# Mutational analysis of a minibinder against a bacterial aldo/keto reductase

The target was a bacterial oxidoreductase of the aldo/keto reductase family.

Target sequence: MIMVLDEFYKLNNGQRIPKIALGTWQTPNDVAATAVATAIDAGYRHIDTAIAYENEAGVGAGLKAALKSTGIHRESIFITTKIPAEVKNYADTVRCIQESMDRLDACHIDMMLIHAPRPWAEMGVPNGNHYYRENVDVWNALEEAYEAGKIRAIGVSNFEIDDLNNLLAGGRVVPAANQVRVHIGHVPTDLIDFCEQAGILVEAYSPNATGRLLKVPEVCAMAEKYHVSVPQLASRFVLQLGLLPLPKSVHEERIRQNAKLDFEINSNDMAALLELDGL

Starting binder sequence: MSEEERREERAQRRARVFFFVLKVLKRASSGKVSAAEIRAELRQLADRLDSYDNPRLSRLARAVREAGDDAEALRILRRFLADGGGDDDDDQ

All structures and binding outcomes described here were predicted by computation, and none was measured.

## Design 1: Ala15→Gly

Binder Ala15, in helix 1, lightly contacted target Gln240, Leu241 and Gly242. For the Ala15→Gly variant, predicted affinity declined, and the starting binder remained the baseline. The variant could not be placed reliably on the target. Losing the methyl group may have cost packing or helix stability in this sequence background.

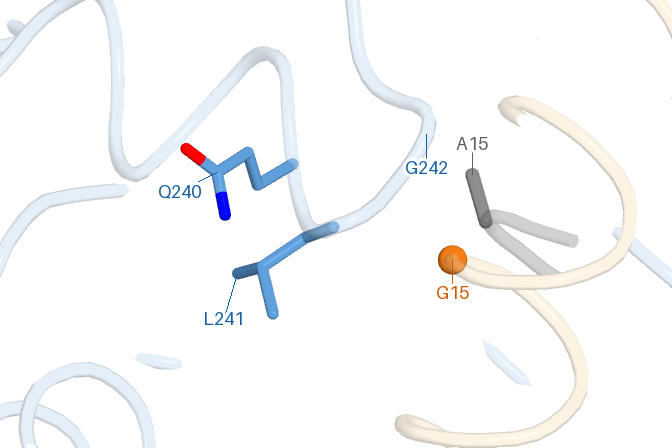
Ala15→Gly, with the old side chain in gray, the new residue in orange, and target Gln240, Leu241 and Gly242 in blue. Each close-up shows one of several predicted models, with close polar atoms joined by dashes; the text goes by what most predictions agree on, which may be fewer bonds.

## Design 2: Glu4→His

Binder Glu4, near the start of helix 1, formed a salt bridge with target Arg16. The modelled interaction was undisturbed by Glu4→His, and the baseline was kept. Histidine lost the salt bridge and only grazed target Ile2, suggesting that the ion pair contributed little, as is common for charges exposed to water.

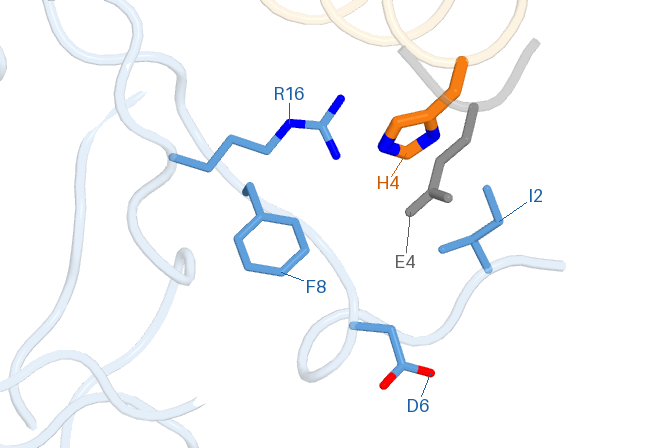
Glu4→His with target Ile2, Asp6, Phe8 and Arg16.

## Design 3: Asp87→Glu

Binder Asp87 lay in the acidic C-terminal loop and had no persistent contact with the target. Computed against the baseline, Asp87→Glu was flat for binding and was not adopted. Glutamate likewise found no lasting partner, so a longer side chain of the same charge probably changed little.

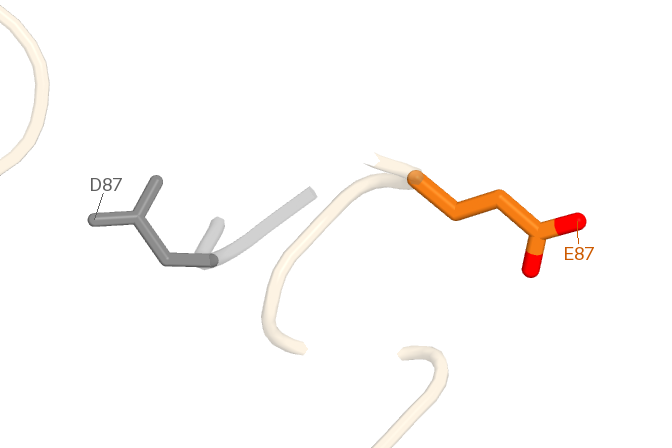
Asp87→Glu, with the old binder superposed on the new pose and no target residue near enough to draw.

## Design 4: Lys23→Glu

Binder Lys23, in helix 1, rested against target Thr189 and Asp193 and formed salt bridges with Asp190 and Asp193. Lys23→Glu was predicted to be unfavorable for binding, and lysine was retained. No dependable bound arrangement emerged. Reversing the charge probably replaced attraction to the target aspartates with repulsion.

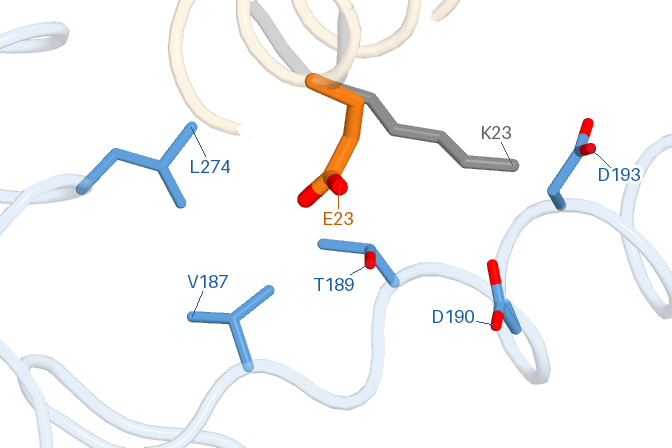
The Lys23→Glu variant superposed on the earlier pose, with target Val187, Thr189, Asp190, Asp193 and Leu274.

## Design 5: Glu4→Arg

This mutation reversed the charge of binder Glu4, the salt-bridge partner of target Arg16. When Glu4→Arg was applied, predicted binding stayed flat, and the baseline was unchanged. The new arginine hydrogen-bonded to the backbone of target Asp6 but also lay near the positive charge of target Arg16. These effects may have cancelled, although the similar result with histidine pointed more simply to a tolerant position.

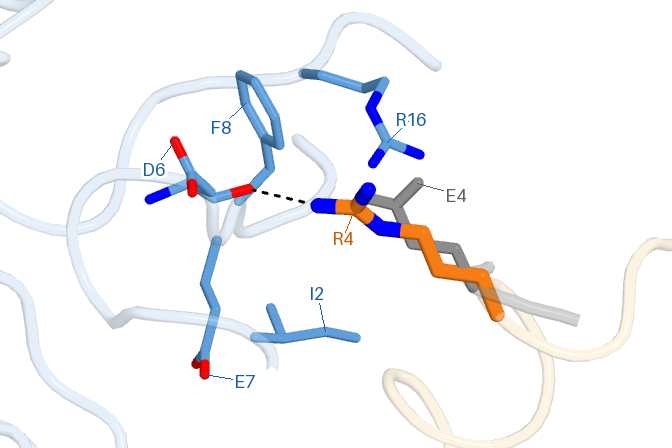
Glu4→Arg with target Ile2, Asp6, Glu7, Phe8 and Arg16.

## Design 6: Lys26→Glu

Binder Lys26, in helix 1, hydrogen-bonded to the backbone of target Leu274. Against the target, the Lys26→Glu variant was predicted to perform worse than the baseline and was set aside. Its placement was uncertain. Glutamate cannot ordinarily donate a side-chain hydrogen bond as lysine does, and it may also have been repelled by nearby target Glu275.

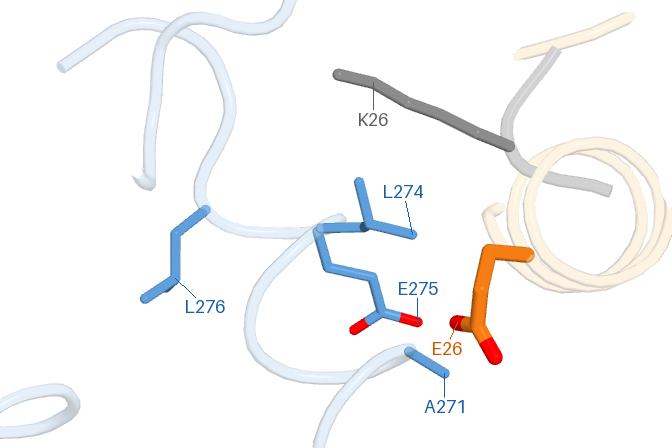
Lys26→Glu with target Ala271, Leu274, Glu275 and Leu276.

## Design 7: Phe18→Ile/Ser29→Ala

Binder Phe18 and Ser29, both in helix 1, made marginal contact with target Ser267 and Glu275, respectively. For the Phe18→Ile/Ser29→Ala variant, predicted affinity improved, and this design became the baseline.

Ile18 packed against target Ser267 and Ala271, whereas Ala29 had no stable partner. The binder also shifted on the target. Binder Glu8 gained contact with target Glu7 and a salt bridge with target Arg236, binder Ala11 met target Glu264, and binder Gln12 lost its packing against target Tyr9. The more compact isoleucine may have let the helix seat better, but neither mutation was examined alone, so the gain could not be assigned to either.

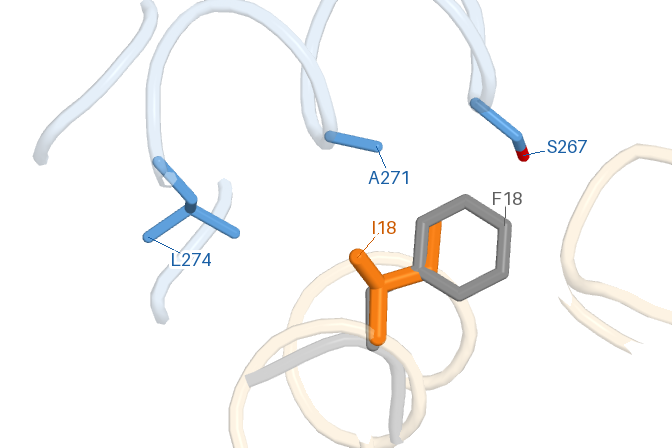
Phe18→Ile, with the old binder superposed on the new pose and target Ser267, Ala271 and Leu274 drawn.

## Design 8: Arg48→Gln

Binder Arg48 reached from helix 2 to form salt bridges with target Asp193 and Glu196. The modelled interaction was undermined by Arg48→Gln, and arginine was kept. Glutamine merely brushed target Gln197. Being shorter and neutral, it probably lacked both the reach and the charge to engage this acidic target helix.

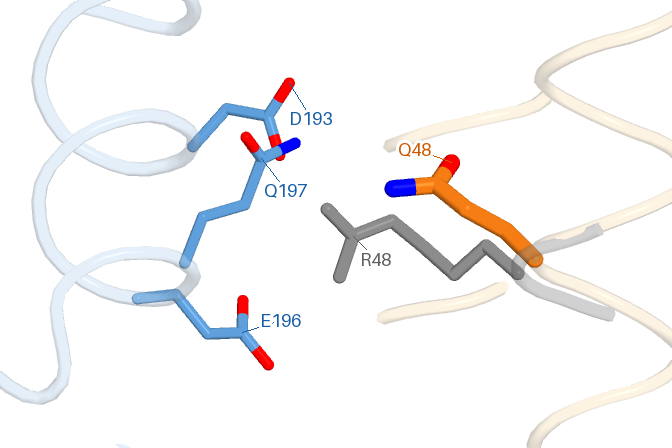
Arg48→Gln with target Asp193, Glu196 and Gln197.

## Design 9: Arg27→Met

Binder Arg27, in helix 1, made only glancing contact with target Asp190. Computed against the baseline, Arg27→Met was strongly negative for binding and was discarded. The variant had no well-defined position on the target. The sparse original contact did not explain so large a loss, although arginine may have supplied longer-range attraction to the acidic patch.

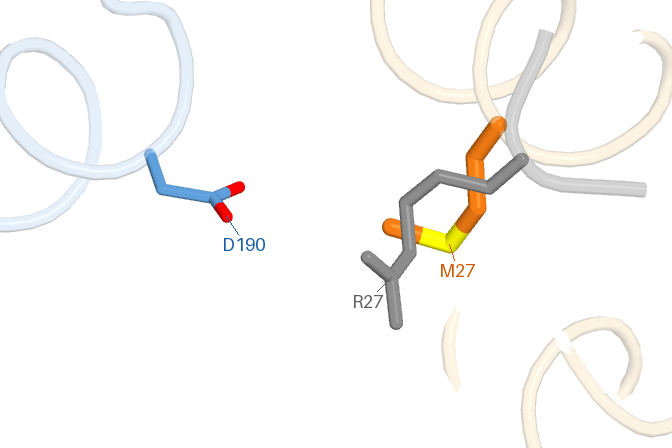
Arg27→Met with target Asp190.

## Design 10: Ser51→Ala

Binder Ser51, in helix 2, did not consistently touch the target. Ser51→Ala was predicted to be unfavorable for binding and was not carried forward. The complex could not be modelled with confidence, and the contacts offered no explanation for the decline.

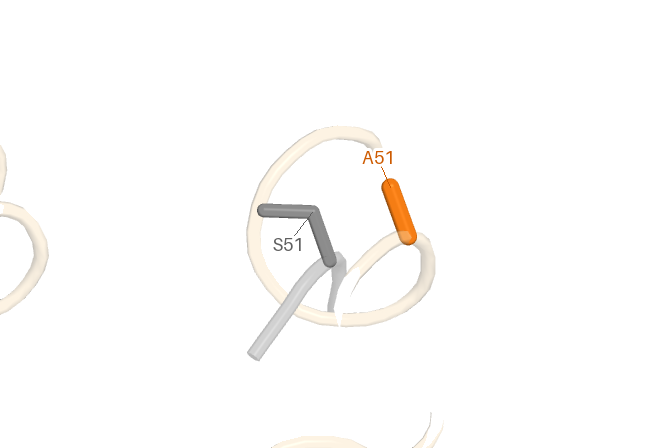
Ser51→Ala, with no target residue close enough to be shown.

## Design 11: Arg16→Asn

Binder Arg16, in helix 1, formed a salt bridge with target Glu196, lay against target Leu241 and hydrogen-bonded to that leucine's backbone. When Arg16→Asn was applied, predicted binding went down sharply, and the baseline stood. No reliable pose was obtained. Asparagine was probably too short to reproduce arginine's combination of packing and hydrogen bonding, and it also removed a positive charge facing an acidic surface.

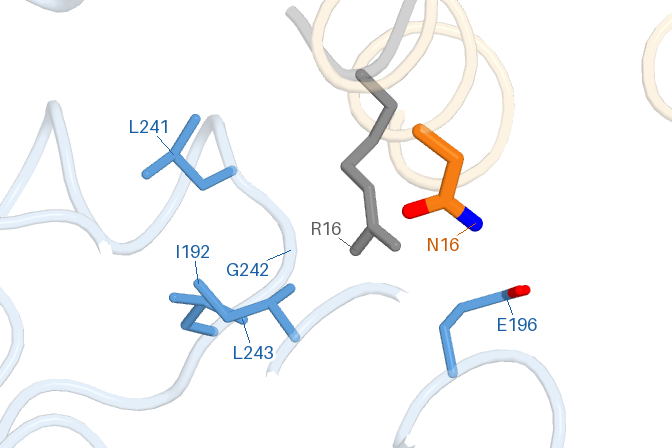
Arg16→Asn with target Ile192, Glu196, Leu241, Gly242 and Leu243.

## Design 12: Ala15→Gly

In the baseline carrying Ile18 and Ala29, binder Ala15 packed against target Gln240. Against the target, the Ala15→Gly variant was predicted to perform far better than the baseline, and it became the new baseline.

Gly15 only lightly touched target Gln240 and Leu241, but contacts changed along the helix. Binder Gln12 exchanged its packing against target Gln240 for a hydrogen bond to target Lys19, binder Lys23 gained packing against target Asp193, and binder Lys26 formed a salt bridge with target Glu275. Binder Arg16 lost its salt bridge with target Glu196, and binder Leu22 lost contact with target Glu275.

The same mutation had lowered predicted binding in the starting binder. After the shift in design 7, the methyl group may have become an obstacle, so that its removal outweighed glycine's usual cost to a helix. The effect of this mutation thus depended on the sequence in which it was made.

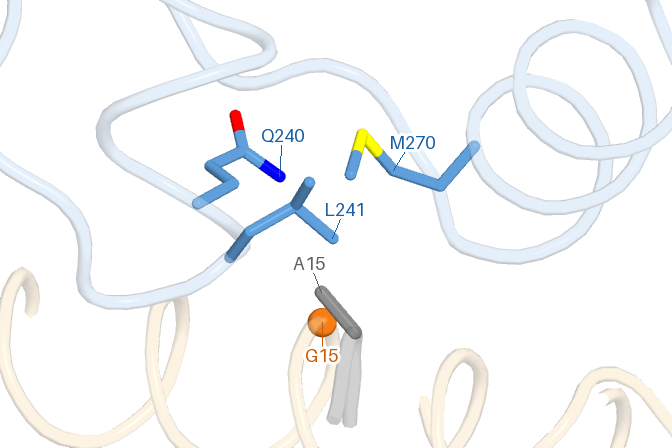
Ala15→Gly with target Gln240, Leu241 and Met270.

## Design 13: Glu8→Phe

Binder Glu8, in helix 1, formed a salt bridge with target Arg236 while lying against the like-charged target Glu7. For the Glu8→Phe variant, predicted affinity declined steeply, and glutamate was retained. Phenylalanine packed against target Arg236 and Asp262, and binder Ala11 gained contact with target Gln240. Neither the new packing nor the removal of a like-charge pairing appeared to compensate for the lost salt bridge.

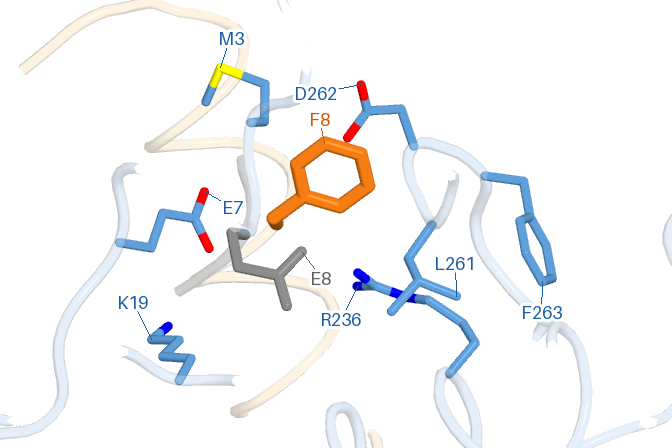
Glu8→Phe with surrounding target residues, including Glu7, Arg236 and Asp262.

## Design 14: Lys23→Phe

In the baseline, binder Lys23 contacted target Thr189 and paired with target Asp190 and Asp193. The modelled interaction was severely undermined by Lys23→Phe, which was not adopted. The ring lay against target Thr189 and Asp190 but could form no salt bridge. Binder Arg16 regained its bridge to target Glu196, while binder Glu5 lost its packing against target Glu7 and binder Lys26 lost its bridge to target Glu275. Together with Lys23→Glu, this suggested that the site needed positive charge, for which bulk was no substitute.

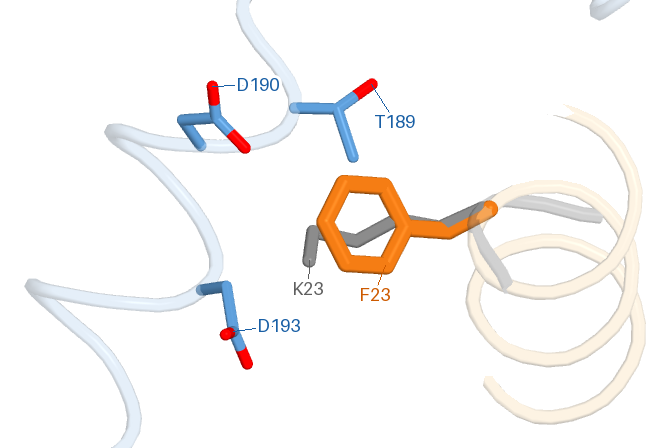
Lys23→Phe with target Thr189, Asp190 and Asp193.

## Design 15: Glu5→Lys/Lys23→Asn

Binder Glu5, early in helix 1, rested against target Glu7, while binder Lys23 engaged target Thr189, Asp190 and Asp193. Computed against the baseline, Glu5→Lys/Lys23→Asn was strongly negative for binding, and neither mutation was kept.

Lys5 scarcely reached target Glu7, and Asn23 retained only the contact with target Thr189. Elsewhere, binder Ala11 met target Gln240 and binder Arg16 paired with target Glu196. Binder Lys26 lost its bridge to target Glu275, and binder Asp87 no longer lay near the like-charged target Glu264. Loss of the charge at position 23 was a plausible cause, consistent with the other substitutions there, but a contribution from Lys5 could not be excluded.

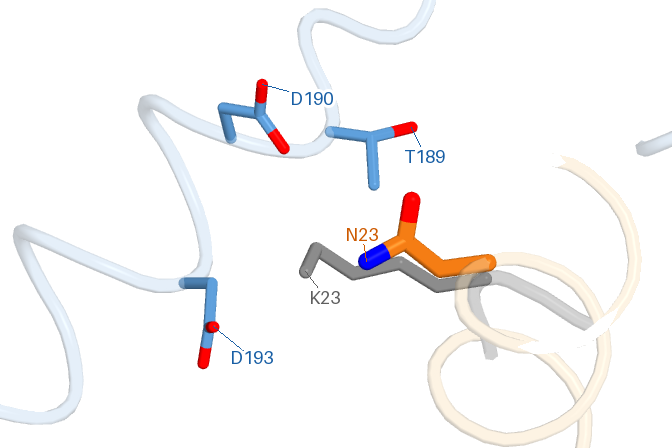
Lys23→Asn with target Thr189, Asp190 and Asp193.

## Design 16: Arg14→Phe

Binder Arg14, in helix 1, formed a salt bridge with target Glu264. Arg14→Phe was predicted to be highly unfavorable for binding, and the baseline was retained. Phenylalanine made no lasting target contact. Binder Asp87 was no longer close to target Glu264, but any relief of repulsion was apparently too small to offset the loss of the ion pair.

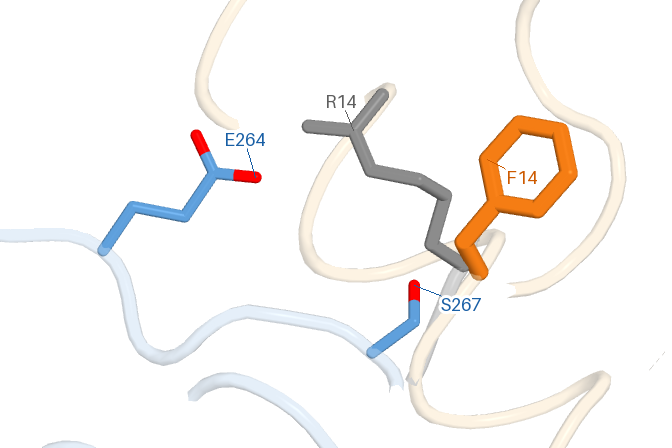
Arg14→Phe with target Glu264 and Ser267.

## Design 17: Phe19→Met

Binder Phe19, in helix 1, occupied a largely hydrophobic patch formed by target Val187, Thr189, Ile192, Leu241 and Leu274. When Phe19→Met was applied, predicted binding went up, and the mutation was carried forward.

Methionine contacted the same target residues. Binder Gln12 gave up its hydrogen bond to target Lys19 and settled against target Gln240 and Gly242, and binder Arg16 gained packing against target Glu196. Binder Glu5 and Glu8 ceased to pack against target Glu7. The flexible methionine may have fitted the patch better than a rigid ring while preserving its nonpolar character.

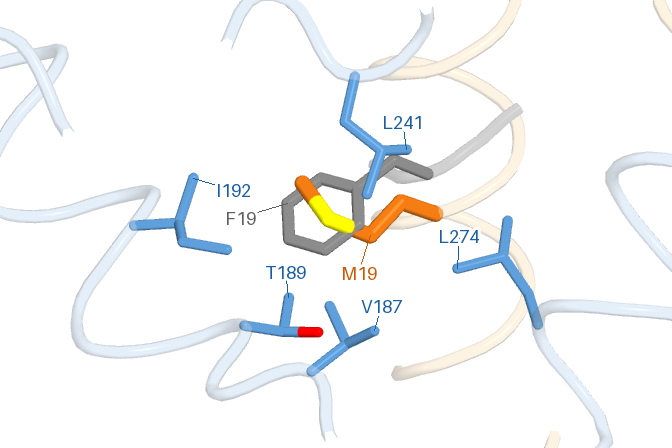
Phe19→Met with target Val187, Thr189, Ile192, Leu241 and Leu274.

## Ala15→Gly/Phe18→Ile/Phe19→Met/Ser29→Ala

Design 17, which combined these mutations, was the best overall. It was predicted to bind far better than the starting binder, and its interface was modelled with confidence.

Final binder sequence: MSEEERREERAQRRGRVIMFVLKVLKRAASGKVSAAEIRAELRQLADRLDSYDNPRLSRLARAVREAGDDAEALRILRRFLADGGGDDDDDQ

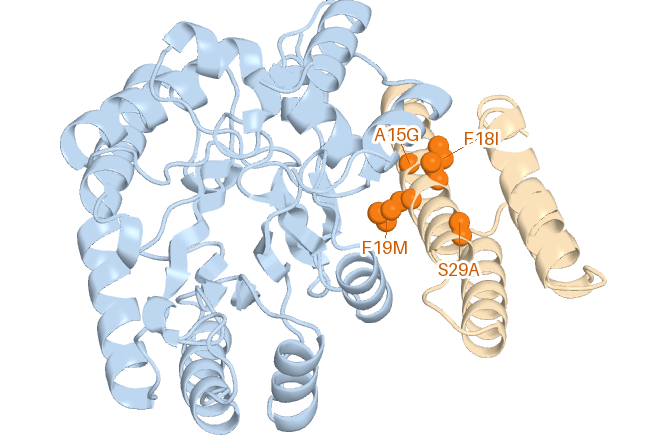
The whole final complex, with the target in pale blue, the binder in pale orange and the side chains that differ from the start as orange spheres.

## Binder features favored by the predictions

The predictions favored an interface carried mainly by binder helix 1, with a nonpolar center. Binder Met19 covered the patch around target Val187, Ile192, Leu241 and Leu274, where it was preferred to phenylalanine. Binder Ile18 and Leu22 lay against target Ala271 and Leu274, although Ile18 was examined only together with Ala29, and Leu22 was never varied. Glycine was favored at binder position 15 only in the Ile18/Ala29 background.

Around this center, the predictions favored long, complementary charged side chains. Binder Lys23 and Arg48 faced the acidic stretch of target Asp190, Asp193 and Glu196, binder Arg14 paired with target Glu264, and binder Glu8 paired with target Arg236. Binder Arg16 lay against target Glu196 and Leu241, and its reach may have mattered more than its intermittent salt bridge. Binder Lys26, Arg27 and Ser51 were also preferred to the replacements tried, despite lacking steady contacts in the final complex, whereas positions 4 and 87 tolerated the changes made in the starting binder.

The mutations to avoid, according to the predictions, were those that neutralized or reversed the binder's positive charges facing acidic target residues, and those that traded a salt bridge at positions 8, 14 or 23 for an aromatic ring.